Fitting a minibinder to a Caballeronia histidine kinase

A proline, with a phenylalanine right after it, sits in a loop on the periplasmic sensor hybrid histidine kinase from Caballeronia. That loop and a nearby helix rich in leucine and methionine form the core of our target site. Every complex here is a model, and every binding outcome is a prediction drawn from such models rather than a measurement.

The target sequence, possibly a single domain, is: MHDLHGVSVLLVEDESSIAMLMEDMLELLGCNVADCASTLEDACARAQSGSFDVAILDVNLGGHPVYPAAAILREREIPFVFSTGYGHGGVSNEYQGVTILAKPFAMVDLERAVISALASRR

The starting 72-residue minibinder is: MSIVEEVRERYREFVREFGLSREEKEELRRKFERFMEELEEKLRKEGEEAARSFAEMAVQFLELFLARRARR

In silico complex, binder last:
């Protein structure tokens, strides 16, 4: 839990209630949710100009894949985790090796995913 | 029992079981109704399996509510 203290997170999630839950989880883990985006357009804007240590990206934003935002983060060398829905669809092979957090998940799963993503930036 | 009713019953049990302040009840109610709106929409648009996954996430909201109280 102390390992994530002060970690700044971009959260990309189109379901506001899930975003709220994940913010609560992250805050209990000691993270700071720097920004939250619910659309692909906002996600790309935040990915391009925002300041944060790691991002959590819902793969499907209201029917739009999150990959344009993921591409921006990759160019900036900012680590990220994909979050997928129940009965999960695959993540593009282009992002093979990226940590996947399948819904539903517990706070410990979220913690492990963020730790893994941060470790991979080295 | 429908997944919507299952979640509403869990919420009512939670409120009965814990002595929440007026402010805590209002905060909890706002968050819960937001979850319920999205649960009902997910059920309508994506079916019961997707809604049950969403509901599993939503139940954790209640437990986290207690955890945040204890941390204060």
């Amino acid at each position: 839990m102390h390992d994530l203290h002060g970690v700044s997170v971009l959260l990309v999630e189109d379901e506001s209630s899930i975003a709220m839950l994940m913010e609560d989880m992250l805050e209990l883990l000691g993270c700071n949710v720097a920004d939250c985006a619910s659309t692909l357009e906002d996600a790309c804007a935040r990915a391009q100009s925002g300041s944060f240590d790691v991002a959590i990206l819902d793969v499907n934003l209201g029917g739009h894949p999150v990959y344009p935002a993921a591409a921006i983060l990759r160019e900036r060398e900012i680590p990220f985790v994909f979050s997928t829905g129940y009965g999960h669809g695959g993540v593009s092979n282009e992002y093979q090796g990226v940590t996947i957090l399948a819904k539903p998940f517990a706070m410990v799963d979220l913690e492990r995913a963020v730790i893994s993503a941060l470790a991979s930036r080295r | 029992m429908s997944i919507v009713e299952e979640v509403r019953e869990r919420y009512r049990e939670f409120v009965r079981e814990f002595g929440l302040s007026r402010e805590e009840k209002e905060e909890l109610r706002r968050k819960f109704e937001r979850f319920m709106e999205e649960l009902e929409e997910k059920l309508r648009k994506e079916g019961e399996e997707a809604a049950r996954s969403f509901a599993e996430m939503a139940v954790q909201f209640l437990e986290l509510f207690l955890a945040r109280r204890a941390r204060r």

The binder presents its second helix (including positions 24 to 46) and third helix (including 49 to 71) to the target. Each mutant is made from the best design so far, the incumbent, and compared with it. Substitutions are always in the binder, and the residues they are said to contact are the target's.

Problem. Binder Ser53 rests on target Tyr86, and binder Phe61 grazes Leu21. With p.Ser53Ala + p.Phe61Ile, is predicted binding tightened or loosened?

Solution. Seemingly neither, so the starting design stays. Ala53 still meets Tyr86 and Ile61 packs against Leu21. Each keeps the general character of its predecessor, one small and one hydrophobic.

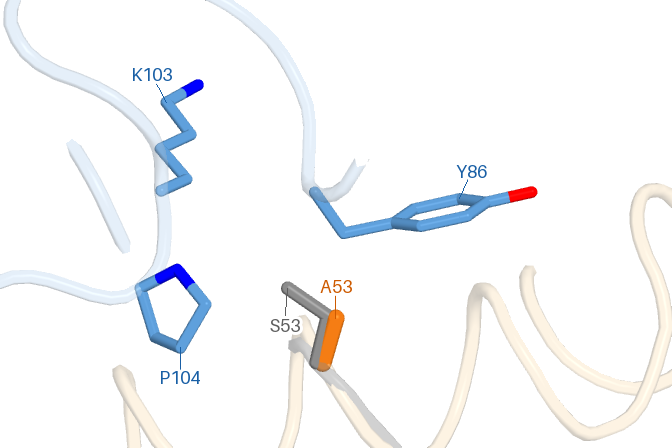
The p.Ser53Ala substitution near target Tyr86, Lys103 and Pro104, with the old side chain gray, the new one orange and target residues blue. In every panel, a dashed line is a polar contact in that particular model; the text follows the consensus of the predictions, so the two can differ.

Problem. Binder Ser53 lies against target Tyr86, while binder Ala67 hardly reaches Leu28. How does p.Ser53Phe + p.Ala67Phe look for binding?

Solution. Poor; predicted binding deteriorates. Phe53 spreads over Gly85, Tyr86 and Lys103, and Phe67 reaches Leu28. The added contact doesn't explain the decline, though either ring may be too bulky.

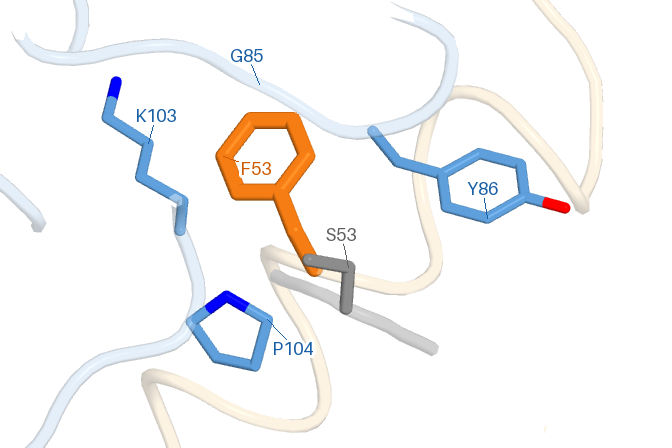
The p.Ser53Phe substitution beside target Gly85, Tyr86, Lys103 and Pro104.

Problem. Binder Glu46 has no lasting contact, and binder Gln60 hydrogen-bonds to the backbone of target Phe105. Is the p.Glu46Arg + p.Gln60Ser mutant a weaker or stronger partner?

Solution. Stronger, the models suggest, and it becomes the incumbent. The binder shifts: Arg46 forms a salt bridge with Glu15, while Ser60 lies against Ala106 and hydrogen-bonds to the Met107 backbone. Complementary charge or a closer approach to the loop could be responsible.

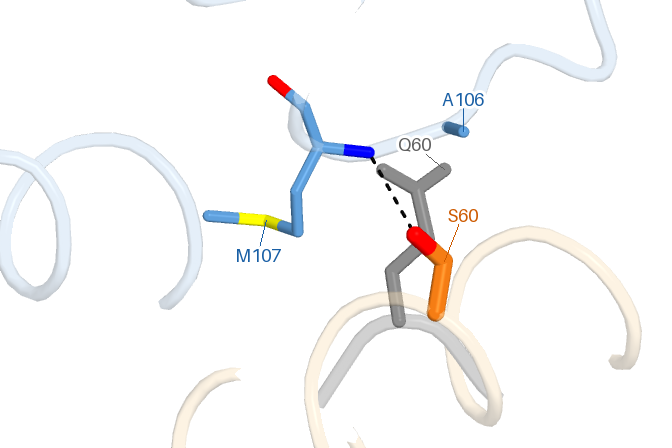
The p.Gln60Ser substitution by target Ala106 and Met107, with the old binder overlaid on the new pose.

Problem. Binder Lys42 pairs with target Glu15 and hydrogen-bonds to Ser17; binder Phe65 covers Leu28. If you tried p.Lys42Ile + p.Phe65Val, what would you anticipate?

Solution. Essentially no predicted change, and the incumbent stays. Ile42 trades those polar bonds for packing on Ser17, and Val65 still touches Leu28. A new hydrogen bond from binder Glu38 to Ser17 may compensate.

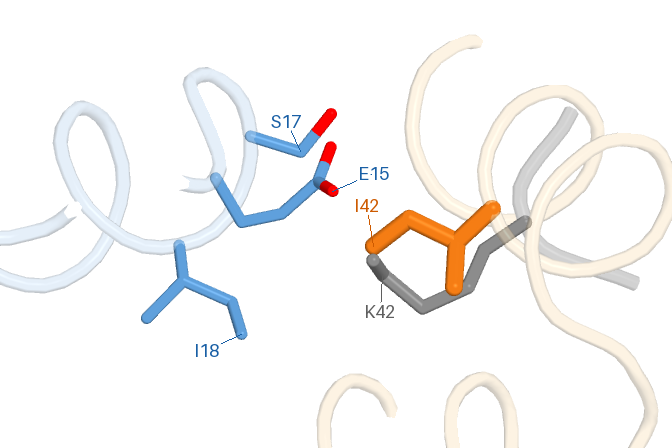
The p.Lys42Ile substitution near target Glu15, Ser17 and Ile18.

Problem. Binder Arg34 leans on target Met20, and binder Phe65 on Leu28. With p.Arg34Met + p.Phe65Arg, is modelled binding tightened or loosened?

Solution. Greatly loosened, by the look of it. No reliable pose emerges, so there are no contacts to read. A charge facing hydrophobic Leu28 is a plausible cost, but so is losing Arg34.

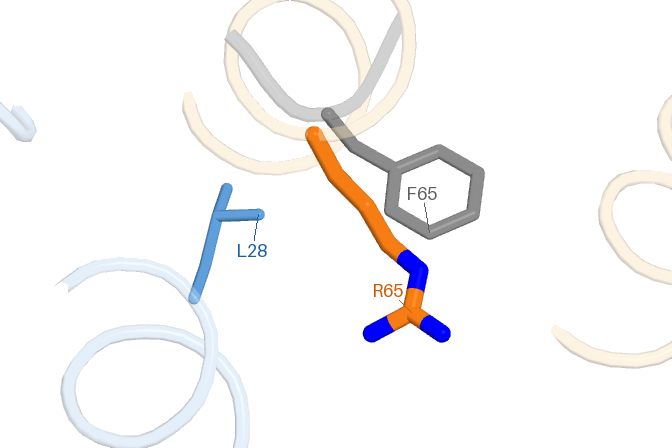
The p.Phe65Arg substitution by target Leu28, with the mutant overlaid on the earlier pose.

Problem. Binder Glu38 touches target Ser17 and Met20. Binder Met57 nestles among Leu21, Met25, Lys103, Pro104 and Phe105. How does p.Glu38Tyr + p.Met57Phe look?

Solution. Very poor; predicted binding deteriorates sharply, and the binder cannot be placed with confidence. A rigid ring may not fit where flexible methionine does, although Tyr38 could share the blame.

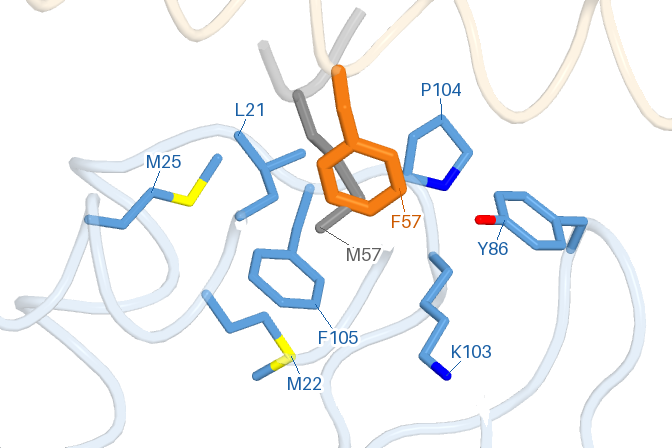
The p.Met57Phe substitution among target Leu21, Met25, Pro104 and Phe105.

Problem. Binder Glu56 rests on target Pro104, while binder Ser60 meets Ala106 and the Met107 backbone. Is p.Glu56Ile + p.Ser60Val a weaker or stronger partner?

Solution. Much weaker, by prediction. Ile56 keeps Pro104, but the pose moves, Val60 only brushes Leu21 and Met25, and binder Arg46 loses its salt bridge. Valine has no hydroxyl to offer the loop backbone, which may contribute.

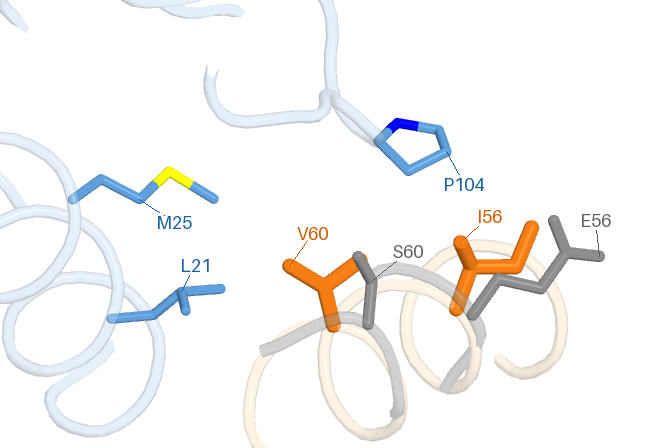
The p.Ser60Val + p.Glu56Ile substitutions near target Leu21, Met25 and Pro104, with the old binder overlaid on the new pose.

Problem. Binder Glu38 lies across target Ser17 and Met20, and binder Ala58 touches Leu21. What would you anticipate from p.Glu38Arg + p.Ala58Val?

Solution. A predicted improvement, and both substitutions are kept. Arg38 retains the packing and hydrogen-bonds to Ser16, Val58 sits on Leu21, and binder Lys31 and Phe35 now pack against target Asp24. Removing an acid near an acidic helix may help, as may the larger hydrophobe at 58.

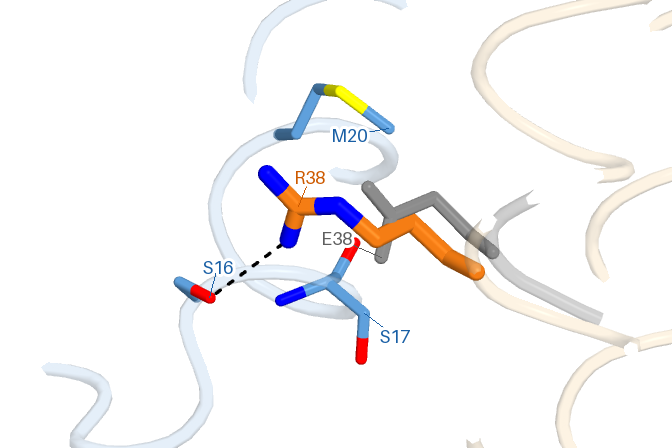
The p.Glu38Arg substitution beside target Ser16, Ser17 and Met20.

Problem. Binder Arg34 contacts target Met20, and binder Phe65 contacts Leu28. With p.Arg34Lys + p.Phe65Leu, is computed binding tightened or loosened?

Solution. Loosened, it seems. Leu65 maintains its contact, but Lys34 scarcely reaches Met20. Arginine's longer, flat-ended side chain may cover the methionine better.

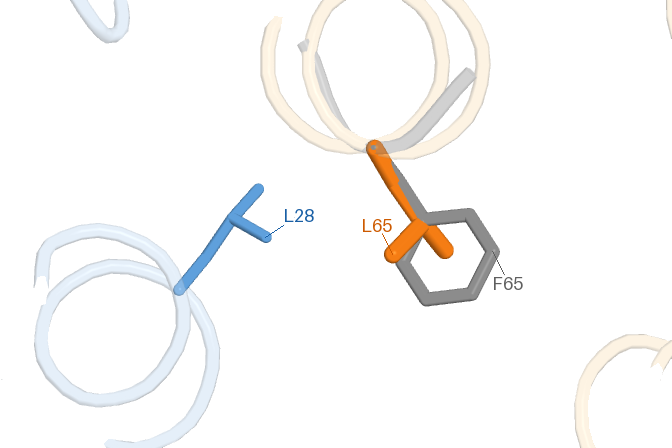
The p.Phe65Leu substitution next to target Leu28.

Problem. Binder Phe35 packs against target Met20, Leu21 and Asp24; binder Arg46 pairs with Glu15. How does p.Phe35Tyr + p.Arg46Glu look?

Solution. Unremarkable, with predicted binding about unchanged, so neither is adopted. Tyr35 still covers Met20 and Leu21 and hydrogen-bonds to Asp24, while Glu46 puts like charge near Glu15. The effects may cancel, or the salt bridge may matter little.

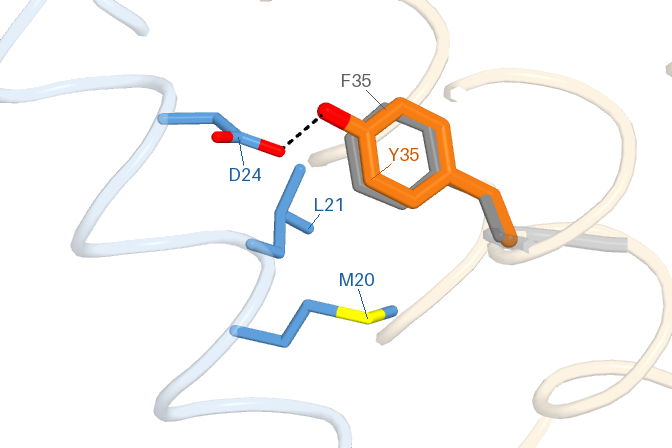
The p.Phe35Tyr substitution by target Met20, Leu21 and Asp24.

Problem. Binder Phe35 spans target Met20, Leu21 and Asp24, and binder Ser60 engages Ala106 and the Met107 backbone. Is p.Phe35His + p.Ser60Lys a weaker or stronger partner?

Solution. Far weaker in the models. His35 makes the same contacts as the tolerated tyrosine, whereas Lys60 touches Ala106 without the backbone hydrogen bond. Binder Ser53 and Val58 also lose their packing. Suspicion falls on position 60, though histidine is not cleared.

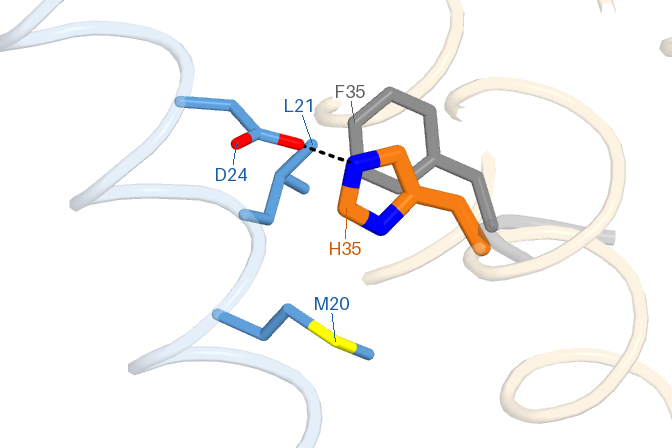
The p.Phe35His substitution by target Met20, Leu21 and Asp24.

Problem. Binder Ser53 now sits on target Pro104, and binder Phe65 on Leu28. What would you anticipate from p.Ser53His + p.Phe65Glu?

Solution. A predicted decline. His53 adds Tyr86 and Glu65 still touches Leu28, but binder Lys31 loses its salt bridge to Asp24 and binder Arg34 leaves Met20. A ring at 53 or a charge at 65 could be the cause; each has accompanied an earlier decline.

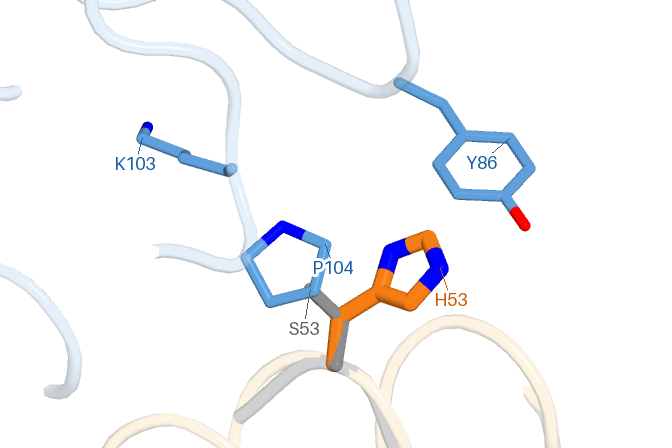
The p.Ser53His substitution near target Tyr86, Lys103 and Pro104.

Problem. Binder Arg38 hydrogen-bonds to target Ser16 and covers Ser17 and Met20; binder Arg68 hydrogen-bonds to the Leu28 backbone. With p.Arg38Tyr + p.Arg68Trp, is predicted binding tightened or loosened?

Solution. Loosened, by the look of it. Both rings pack against their neighbours, but both hydrogen bonds disappear, and binder Met57 slips off Leu21. Lost polar bonding or awkward bulk might explain it.

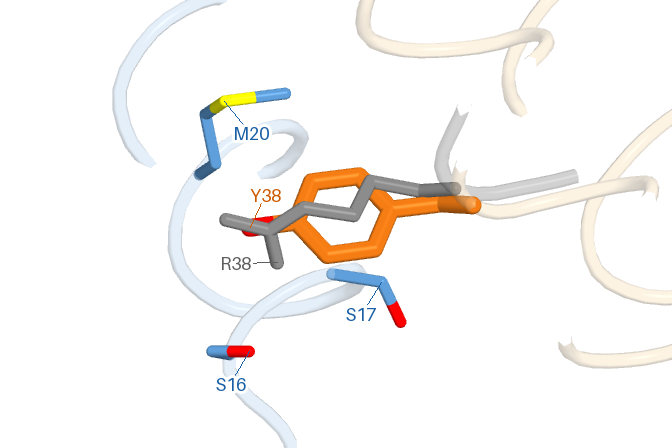
The p.Arg38Tyr substitution beside target Ser16, Ser17 and Met20.

Problem. Binder Lys42 bonds with target Glu15 and Ser17, and binder Met57 fits among Leu21, Met25, Pro104 and Phe105. How does p.Lys42Thr + p.Met57Phe look?

Solution. Very poor; predicted binding falls steeply, with no trustworthy pose. Phe57 has now given this result in different company, while Lys42 was replaceable earlier. Crowding at 57 is the likelier cause.

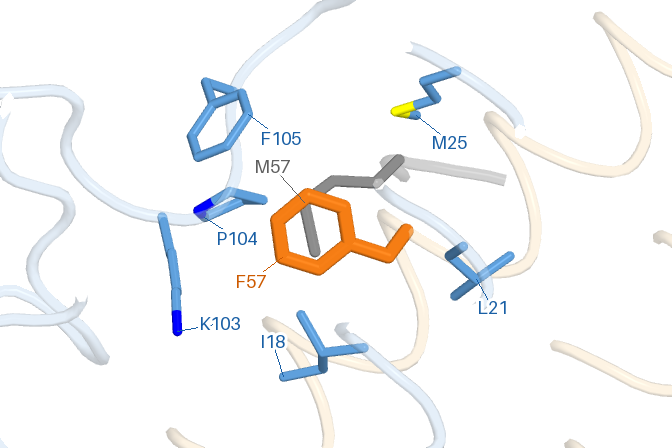
The p.Met57Phe substitution among target Ile18, Leu21, Met25, Pro104 and Phe105.

Problem. Binder Glu24 makes no regular contact; binder Arg38 engages target Ser16, Ser17 and Met20. Is p.Glu24Asp + p.Arg38Leu a weaker or stronger partner?

Solution. Stronger, the prediction says, giving a new incumbent. Binder Asp24 stays clear of the target, Leu38 packs against Ser17 and Met20, and binder Arg68 gains a salt bridge with Glu111. The Ser16 hydrogen bond seems dispensable, and leucine may suit Met20 without tyrosine's bulk.

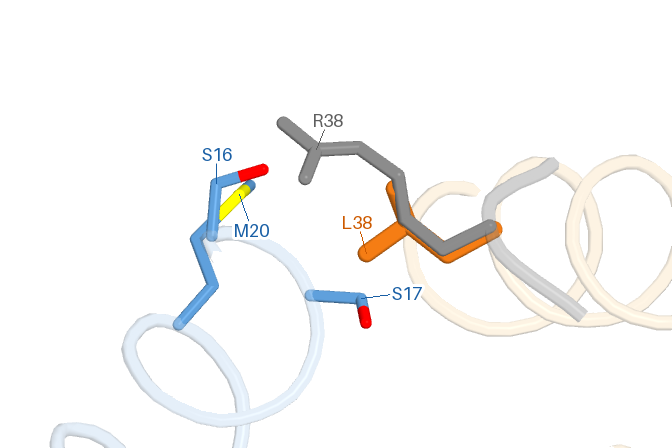
The p.Arg38Leu substitution beside target Ser16, Ser17 and Met20.

Problem. Binder Leu28 has no steady partner, while binder Leu64 touches target Leu28 and Met107. What would you anticipate from p.Leu28Ala + p.Leu64Thr?

Solution. A predicted improvement, and both are carried forward. Ala28 remains off the interface and Thr64 keeps leucine's contacts. Binder Phe61 gains packing on Leu21 and binder Arg68 on target Leu28, although the Glu111 bridge and binder Met57's contact with Leu21 go. A smaller residue at 64 perhaps lets its neighbours settle closer.

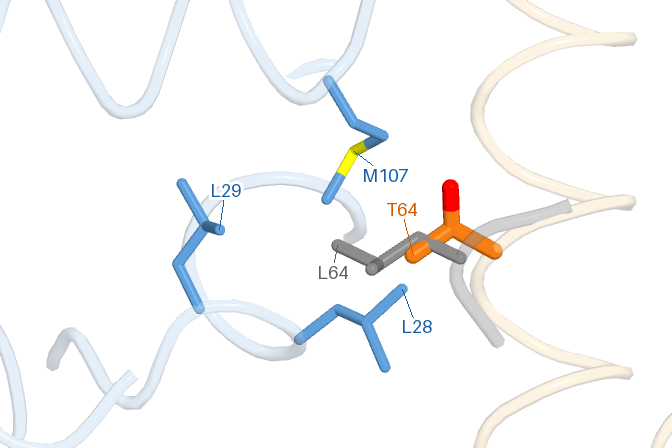
The p.Leu64Thr substitution near target Leu28, Leu29 and Met107.

Problem. Binder Ser53 contacts target Pro104, and binder Phe65 contacts Leu28. With p.Ser53Ala + p.Phe65Leu, is modelled binding tightened or loosened?

Solution. Seemingly neither, and the incumbent stands. Both contacts persist. That Leu65 is tolerated here points to Lys34 as the cause of their earlier joint decline, though the background differs.

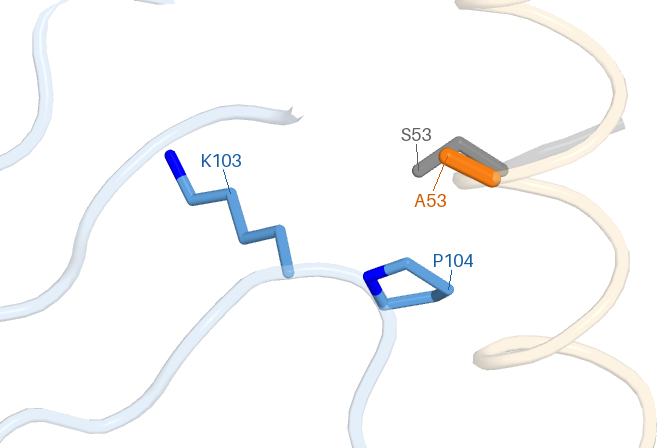
The p.Ser53Ala substitution near target Lys103 and Pro104.

The best design overall carries p.Glu24Asp + p.Leu28Ala + p.Glu38Leu + p.Glu46Arg + p.Ala58Val + p.Gln60Ser + p.Leu64Thr. It is predicted to bind far better than the start, through a confidently modelled interface.

Its sequence is: MSIVEEVRERYREFVREFGLSREDKEEARRKFERFMELLEEKLRKRGEEAARSFAEMVVSFLETFLARRARR

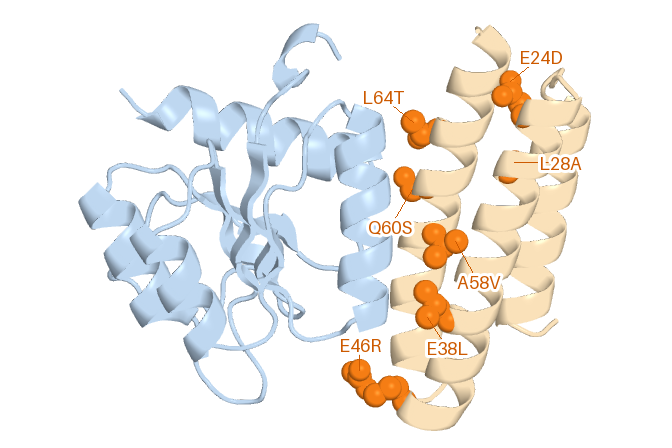
The whole final complex, with the target pale blue, the binder pale orange and side chains that differ from the start as orange spheres.

What does this target want? Substitutions came in pairs, so individual preferences are inferences. Along the target loop from Pro104 to Met107, the predictions favor a small residue at binder position 53, flexible methionine at 57 and serine at 60, bonded to the backbone. Over target Leu21, Met25 and Leu28, they favor hydrophobic side chains at binder positions 54, 58, 61 and 65, with compact threonine at 64 and arginine at 68.

On the binder's second helix, they favor arginine at 34 and leucine at 38 against target Met20, and phenylalanine or tyrosine at 35 over Leu21. Binder Lys31 pairs with target Asp24, and binder Lys42 and Arg46 with Glu15, though either Glu15 bridge appears expendable. The predictions argue most strongly against phenylalanine at binder position 57 and valine or lysine at 60, and more tentatively against rings at 38 or 53 and charge at 65.